Minibinder variants against an HMG box domain from Stentor coeruleus

The target is an HMG box domain-containing protein from the ciliate Stentor coeruleus, and the sequence used may be just one domain of it.

Target sequence: MKAPKKPLSAFMIFSIEKRQDVAQEHPEFRANDILKTIALMWKNMSDDEKHVYNQLQKEGRQAYEQEIAVYNQKNMNANIRATNNQRGNDDDSDDYDAC

The binder is a helical minibinder of 79 residues.

Starting design: PFEFLIYLLNNDLNDDDIEELAKMMEELGEQFFDEKDKLEELAKKEGDEEAKKALKELEEEFDEYFEAFGKIFDKIEKN

The site on the target combines nonpolar helical residues, including F11, M12, I16, L35 and L40, with basic ones such as R19, K36, K43 and the loop residue K6. The binder meets it with its second and third helices. All structures here are models, and every verdict on binding is a prediction drawn from the modeled interface, not a measurement.

Each variant is built on the best design so far and compared with it. Replacements always refer to the binder.

1. E26D/N79R is computed to be unfavorable. In helix 2, the binder's E26 lies against the target's F11 and W42 and hydrogen bonds to W42; the shorter aspartate reaches only F11. At the binder's C-terminus, the new arginine puts a positive charge near the target's K5. Either lost reach or repulsion could be responsible, and the starting design stays.

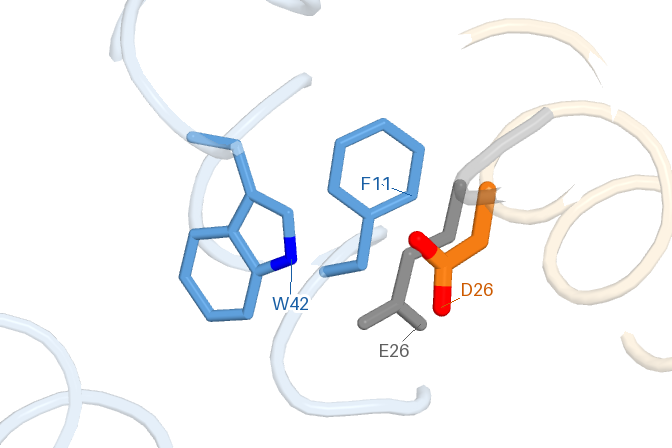
E26D beside the target's F11 and W42, with the old side chain in gray, the new one in orange and target residues in blue. In every panel, a dashed line is a polar contact in that particular model; the text goes by what most predictions agree on, which may be fewer bonds.

2. D15Q/G29F/F66H is computed to be strongly unfavorable, and the variant cannot be placed reliably on the target. The binder's F66, in helix 3, had rested on the target's N32, L35, K36 and A39, a largely nonpolar seat that probably suits histidine less. Its D15 had hydrogen bonded to the backbone of target K6, and G29 had grazed target A39. No one replacement can be singled out.

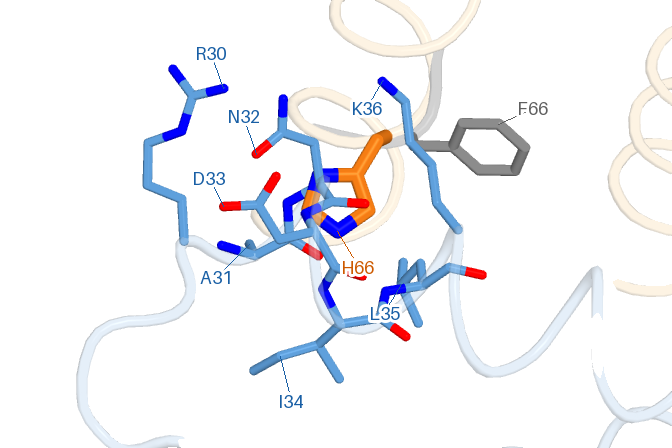
F66H, laid onto the earlier design's pose, with target residues R30 through K36.

3. For D16Y/I18L/G70W, the computed result is strongly unfavorable, with no dependable pose. Tyrosine cannot form the salt bridge that binder D16 made to target K6, while leucine reshapes a side chain at the fringe of target L8 and M12. The binder's G70 sits near the target's R19, A31 and L35, where a tryptophan may simply not fit.

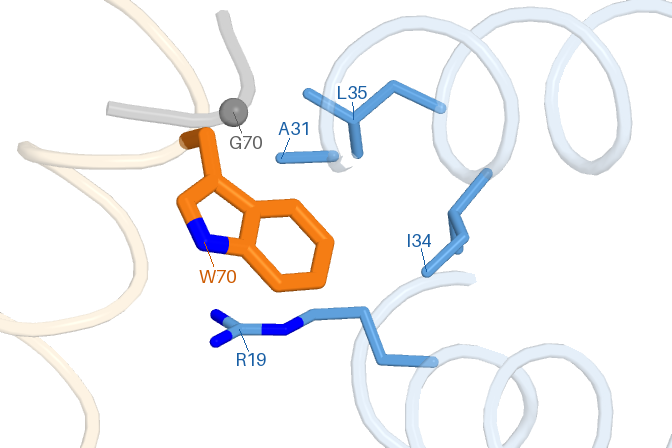
G70W with the target's R19, A31, I34 and L35.

4. D15P/F33E/G70S is computed to be unfavorable. Its placement is uncertain, so only the old contacts can guide us. Proline lacks the side chain that let binder D15 hydrogen bond near target K6, and glutamate puts a charge where binder F33 covered the target's A39, L40 and K43. Serine's own effect at position 70 cannot be read here.

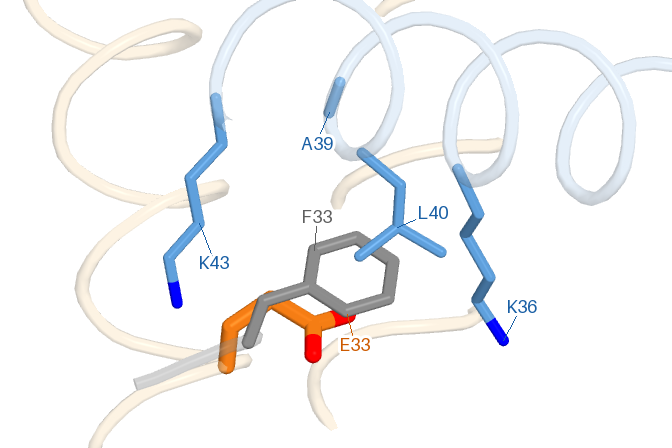
F33E with the target's K36, A39, L40 and K43.

5. The combination D15E/D34E/E67F/D74E is computed to be strongly unfavorable and yields no trustworthy complex. The aspartate replacements keep their charge but lengthen side chains that already reached the target's K6, K43 and R19, respectively. Phenylalanine puts a nonpolar ring beside the target's polar N32. Altered reach or mismatched polarity might each matter.

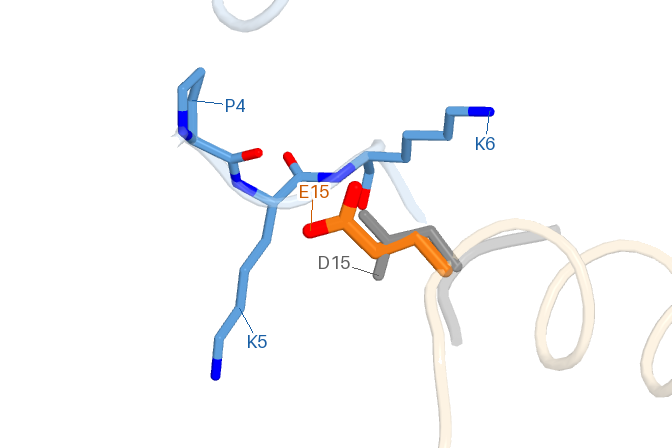
D15E with the target's P4, K5 and K6.

6. E67D/G70S is computed to be favorable and becomes the best design so far. Where glycine only skirted the target's A31 and L35, serine now sits against both. The shorter D67 draws back from target N32, and binder F73 loses contact with target L35. Filling a small gap at position 70 is a plausible explanation, although serine also appeared in variant 4 and is not tested alone.

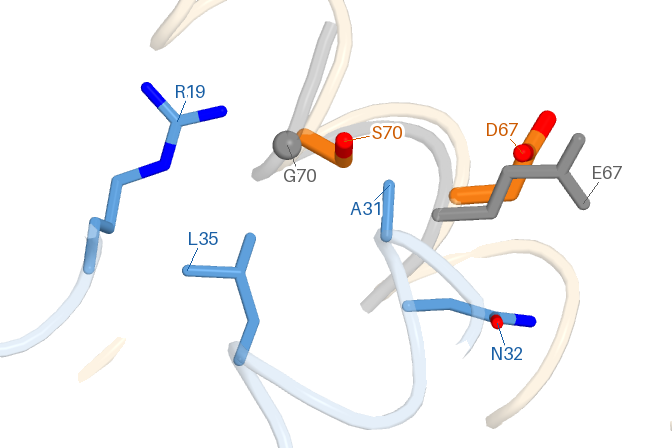
G70S and E67D with the target's R19, A31, N32 and L35.

7. With A22R/D67E/F69N, the change is computed to be strongly unfavorable, and the pose is unresolved. The binder's A22 had nestled against target M12, a spot that may not accommodate a long, charged arginine. Positions 67 and 69 made only glancing contact with the target's N32 and L35, though losing F69 could also disturb the binder's own core.

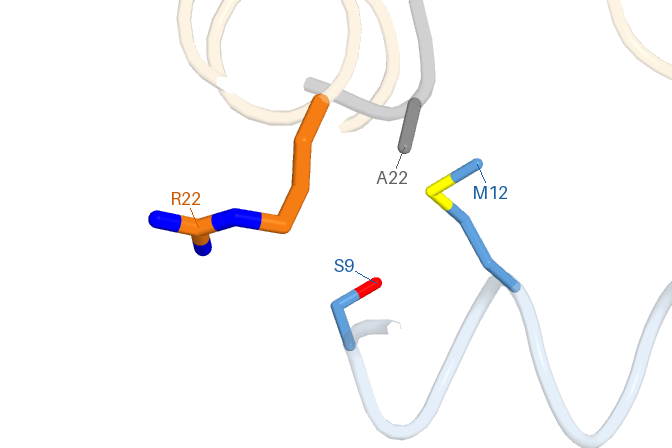
A22R with the target's S9 and M12.

8. E46L/D67E/S70A/F73L is computed to be roughly neutral, so variant 6 stays. Alanine 70 keeps the packing against target A31 and L35, and its backbone hydrogen bonds to target R19. Leucine 73 gives up the target's S15 and I16, keeps M12 and R19, and picks up L35. Position 46 remains off the interface and 67 marginal. In this combination, neither the serine hydroxyl nor the aromatic ring seems essential.

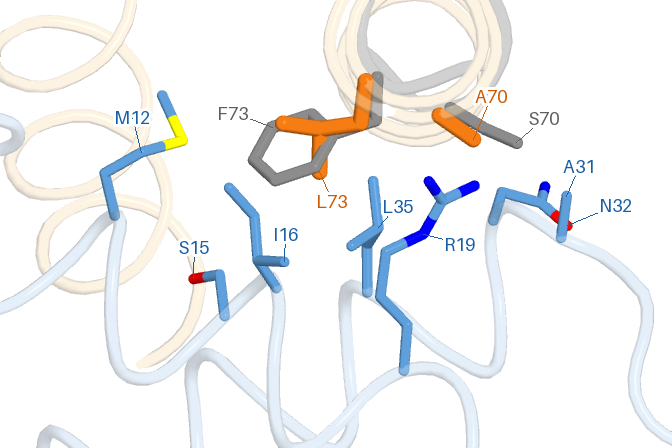
F73L and S70A with the target's M12, S15, I16, R19, A31, N32 and L35.

9. I18A/E30D is computed to be strongly unfavorable. Alanine loses the light touch of binder I18 on the target's L8 and M12, while D30 trades packing against target K43 for a salt bridge to it. These contacts do not explain so large a drop; the isoleucine may also support the binder's fold.

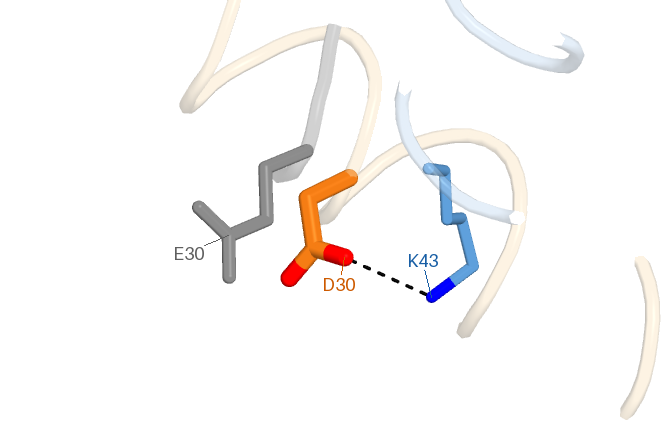
E30D with the target's K43.

10. For D15E/M25F/F66V/S70M, the change is computed to be strongly unfavorable, leaving no credible binding pose. The binder's M25 had fitted against the target's F11 and L35, and a rigid ring is less adaptable. Valine probably cannot cover the patch under binder F66, methionine may crowd target A31 and L35, and glutamate again lengthens position 15 beside target K6.

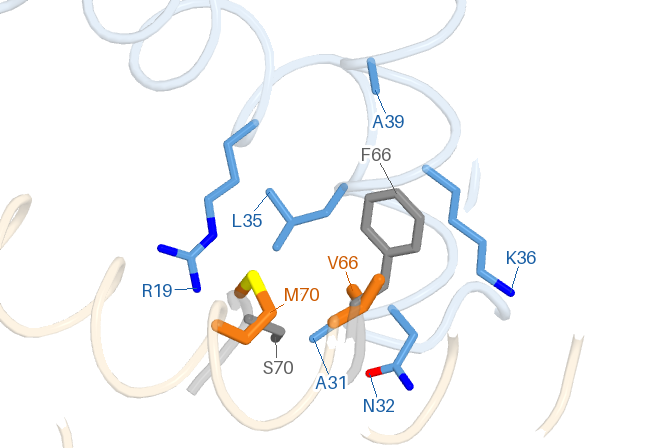
F66V and S70M with the target's R19, A31, N32, L35, K36 and A39.

11. E26N/F33N/F73R is computed to be strongly unfavorable, and its position on the target is undetermined. Asparagines replace side chains that lay against the target's F11 and W42 and against its stretch from K36 to K43. Arginine 73 would bring positive charge to the target's nonpolar M12 and I16, right beside its R19, which looks like a poor match.

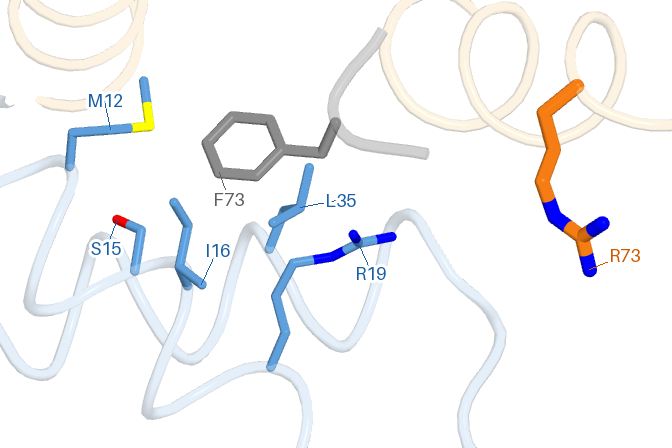
F73R, laid onto the earlier design's pose, with the target's M12, S15, I16, R19 and L35.

12. The set K23R/F33A/F73L is computed to be favorable and is carried forward. Position 23 makes no lasting target contact either way. Alanine 33 retains only target K43 from the phenylalanine's broad footprint, and leucine 73 settles against target M12, R19 and L35. The binder's L21 and M25 now reach target M12, and its F32 reaches target L40, although its E26 no longer lies against target W42. Smaller nonpolar side chains may let the helices seat differently, but the credit cannot be divided.

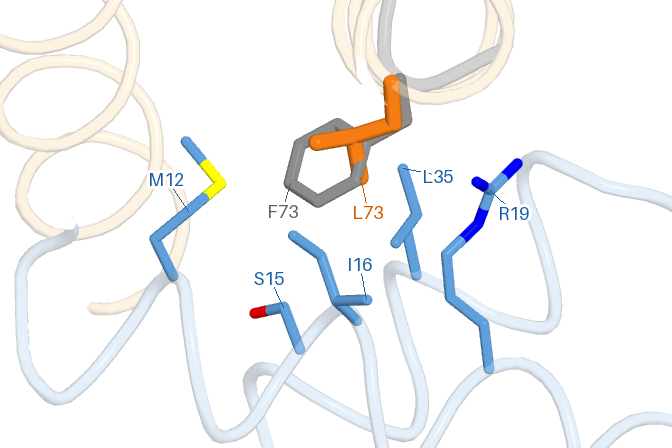
F73L with the target's M12, S15, I16, R19 and L35.

13. F69L/L73W/E77D is computed to be strongly unfavorable. Tryptophan spreads onto the target's S15 and I16, but aspartate 77 falls short of both the packing on target I16 and the salt bridge to target R19. Position 69 still just brushes target L35. Hydrogen bonds from helix 2 to the target's K6 and W42 also disappear, so the larger ring may be shifting the binder.

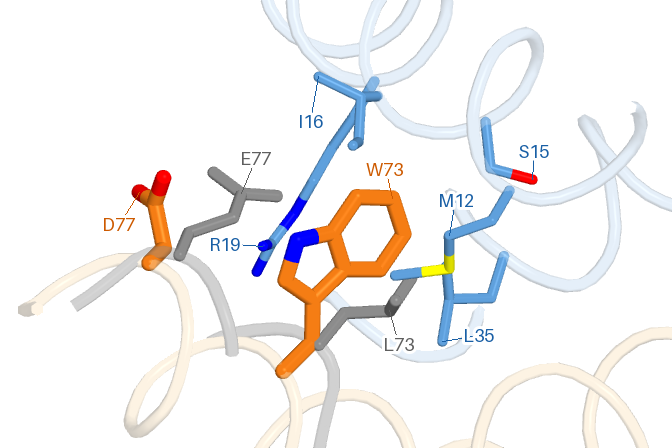
L73W and E77D with the target's M12, S15, I16, R19 and L35.

14. Replacing acidic residues through D37I/D63N/E77Q is computed to be favorable, and this becomes the best design so far. The binder's D63 had salt bridges to the target's R30 and K36 but also sat near its acidic D33. Asparagine hydrogen bonds to target K36 without that repulsion, which may help. Glutamine 77 still reaches target I16 and hydrogen bonds to target R19, while I37 grazes target L40, K43 and N44. Binder D67 also gains a hydrogen bond to target N32, and binder E30 a salt bridge to target K43.

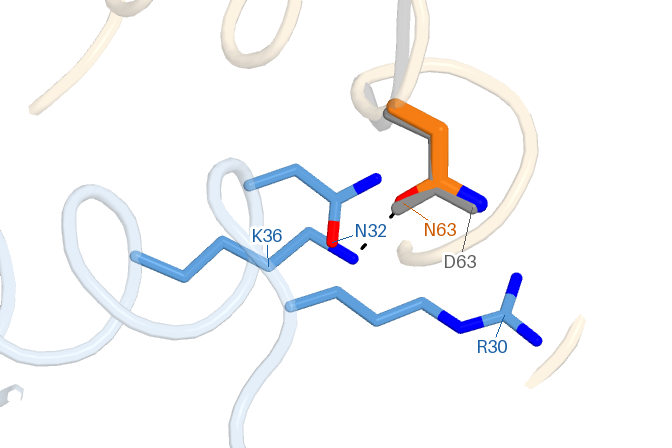
D63N with the target's R30, N32 and K36.

15. A22S/F32L/F69W is computed to be strongly unfavorable. Each new side chain adds something: S22 a hydrogen bond to target S9, L32 contact with target L40, and W69 packing on target M12 and L35. However, binder M25 loses the target's F11 and M12, and binder A33 loses target L40. The additions may be displacing more useful packing.

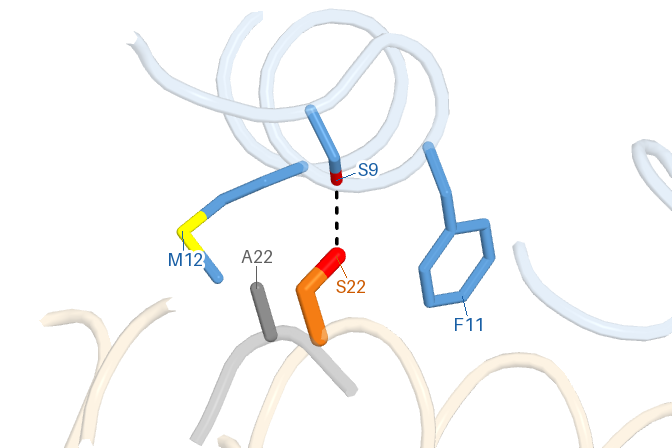
A22S with the target's S9, F11 and M12.

16. With D15A/D34T/E59N/Q77E, the change is computed to be favorable, and all these replacements are kept. Alanine 15 gives up the hydrogen bond to the backbone of target K6 but lies against target K6 and Y64, and binder I18 joins it at K6. Glutamate 77 restores the salt bridge to target R19. T34 and N59 surrender salt bridges to target K43 and K36, though N59 keeps a backbone hydrogen bond to the latter. The binder's D16 and E19 also lose their bridges to target K6. Closer packing and the R19 pairing may outweigh these losses.

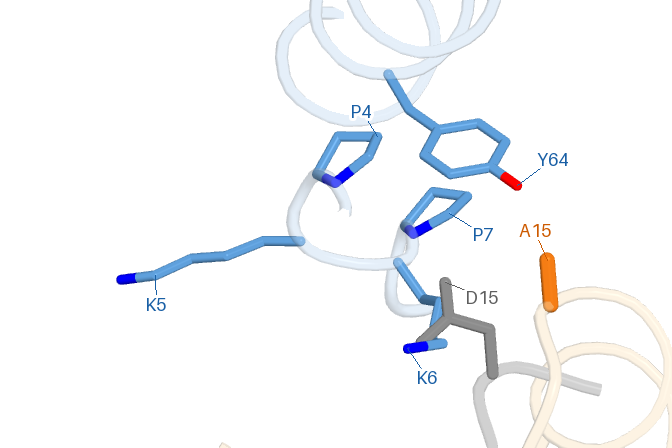
D15A with the target's P4, K5, K6, P7 and Y64.

17. E19Y/E26F/D67Y is computed to be strongly unfavorable, with no convincing placement. The binder's E19 had formed a salt bridge with target R61, and its D67 had hydrogen bonded to the backbone and side chain of target N32. Bulky rings are unlikely to reproduce either arrangement. Binder E26 had been only loosely in touch with target F11.

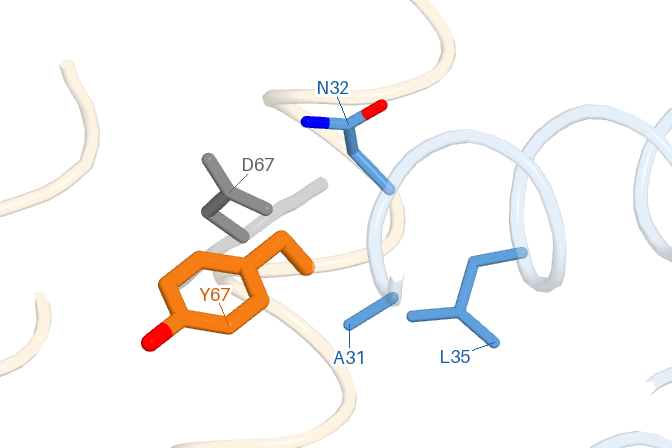
D67Y, laid onto the earlier design's pose, with the target's A31, N32 and L35.

18. A22N/E26A/F32Y/D67E is computed to be unfavorable. Asparagine 22 hydrogen bonds to the backbone of target P7 and S9, tyrosine 32 adds contact with target L40, and position 26 remains peripheral. The longer E67, however, loses the hydrogen bonds to target N32. The binder's A15, I18 and I37 also let go of the target's Y64, M12 and L40, respectively. The new polar contacts apparently do not compensate.

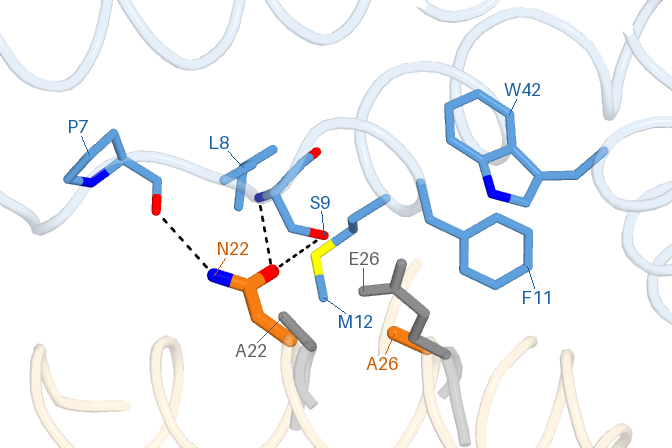
A22N and E26A with the target's P7, L8, S9, F11, M12 and W42.

The best design overall is variant 16, which carries D15A/K23R/F33A/D34T/D37I/E59N/D63N/E67D/G70S/F73L relative to the start. It is predicted to be far better than the starting design, and its interface is modeled with confidence.

Final design: PFEFLIYLLNNDLNADDIEELARMMEELGEQFATEKIKLEELAKKEGDEEAKKALKELNEEFNEYFDAFSKILDKIEKN

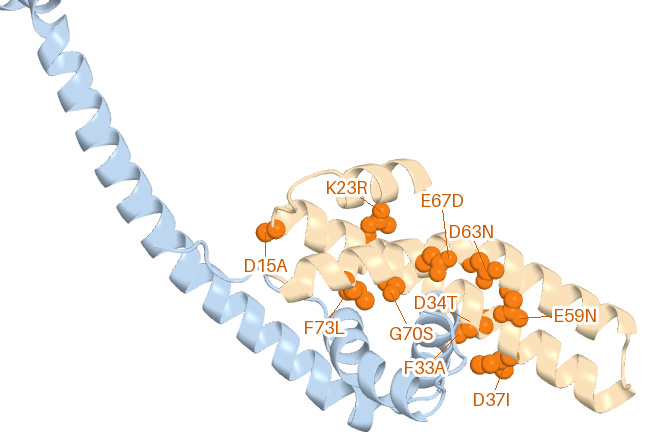
The whole final complex, with the target in pale blue, the binder in pale orange and side chains that differ from the start as orange spheres.

Because replacements always came in groups, the preferences at single positions are inferences. On the binder's helix 3, the predictions favor F66 over the target's N32, L35, K36 and A39, a small serine or alanine at 70, and leucine at 73 against the target's I16, R19 and L35. Around this core, they favor neutral asparagines at 59 and 63 by target K36, a short aspartate at 67 by target N32, and D74 and E77 paired with target R19. Reach seems important at 77, where glutamine holds the contact and aspartate does not.

On helix 2, the predictions favor compact or flexible nonpolar side chains: A15 by the target's K6 and Y64, I18, A22 and M25 around its M12, and A33 and I37 by its L40. The binder's E19 and E30 supply salt bridges to the target's R61 and K43.

The predictions argue against bulky residues at binder positions 67 and 70, polar ones at 22 and 33, arginine or tryptophan at 73, and giving up the phenylalanines at 66 and 69. They also give no reason to pair every target lysine with an acid, since favored variants shed several salt bridges. What they favor is close nonpolar packing, bordered by polar side chains of the right length.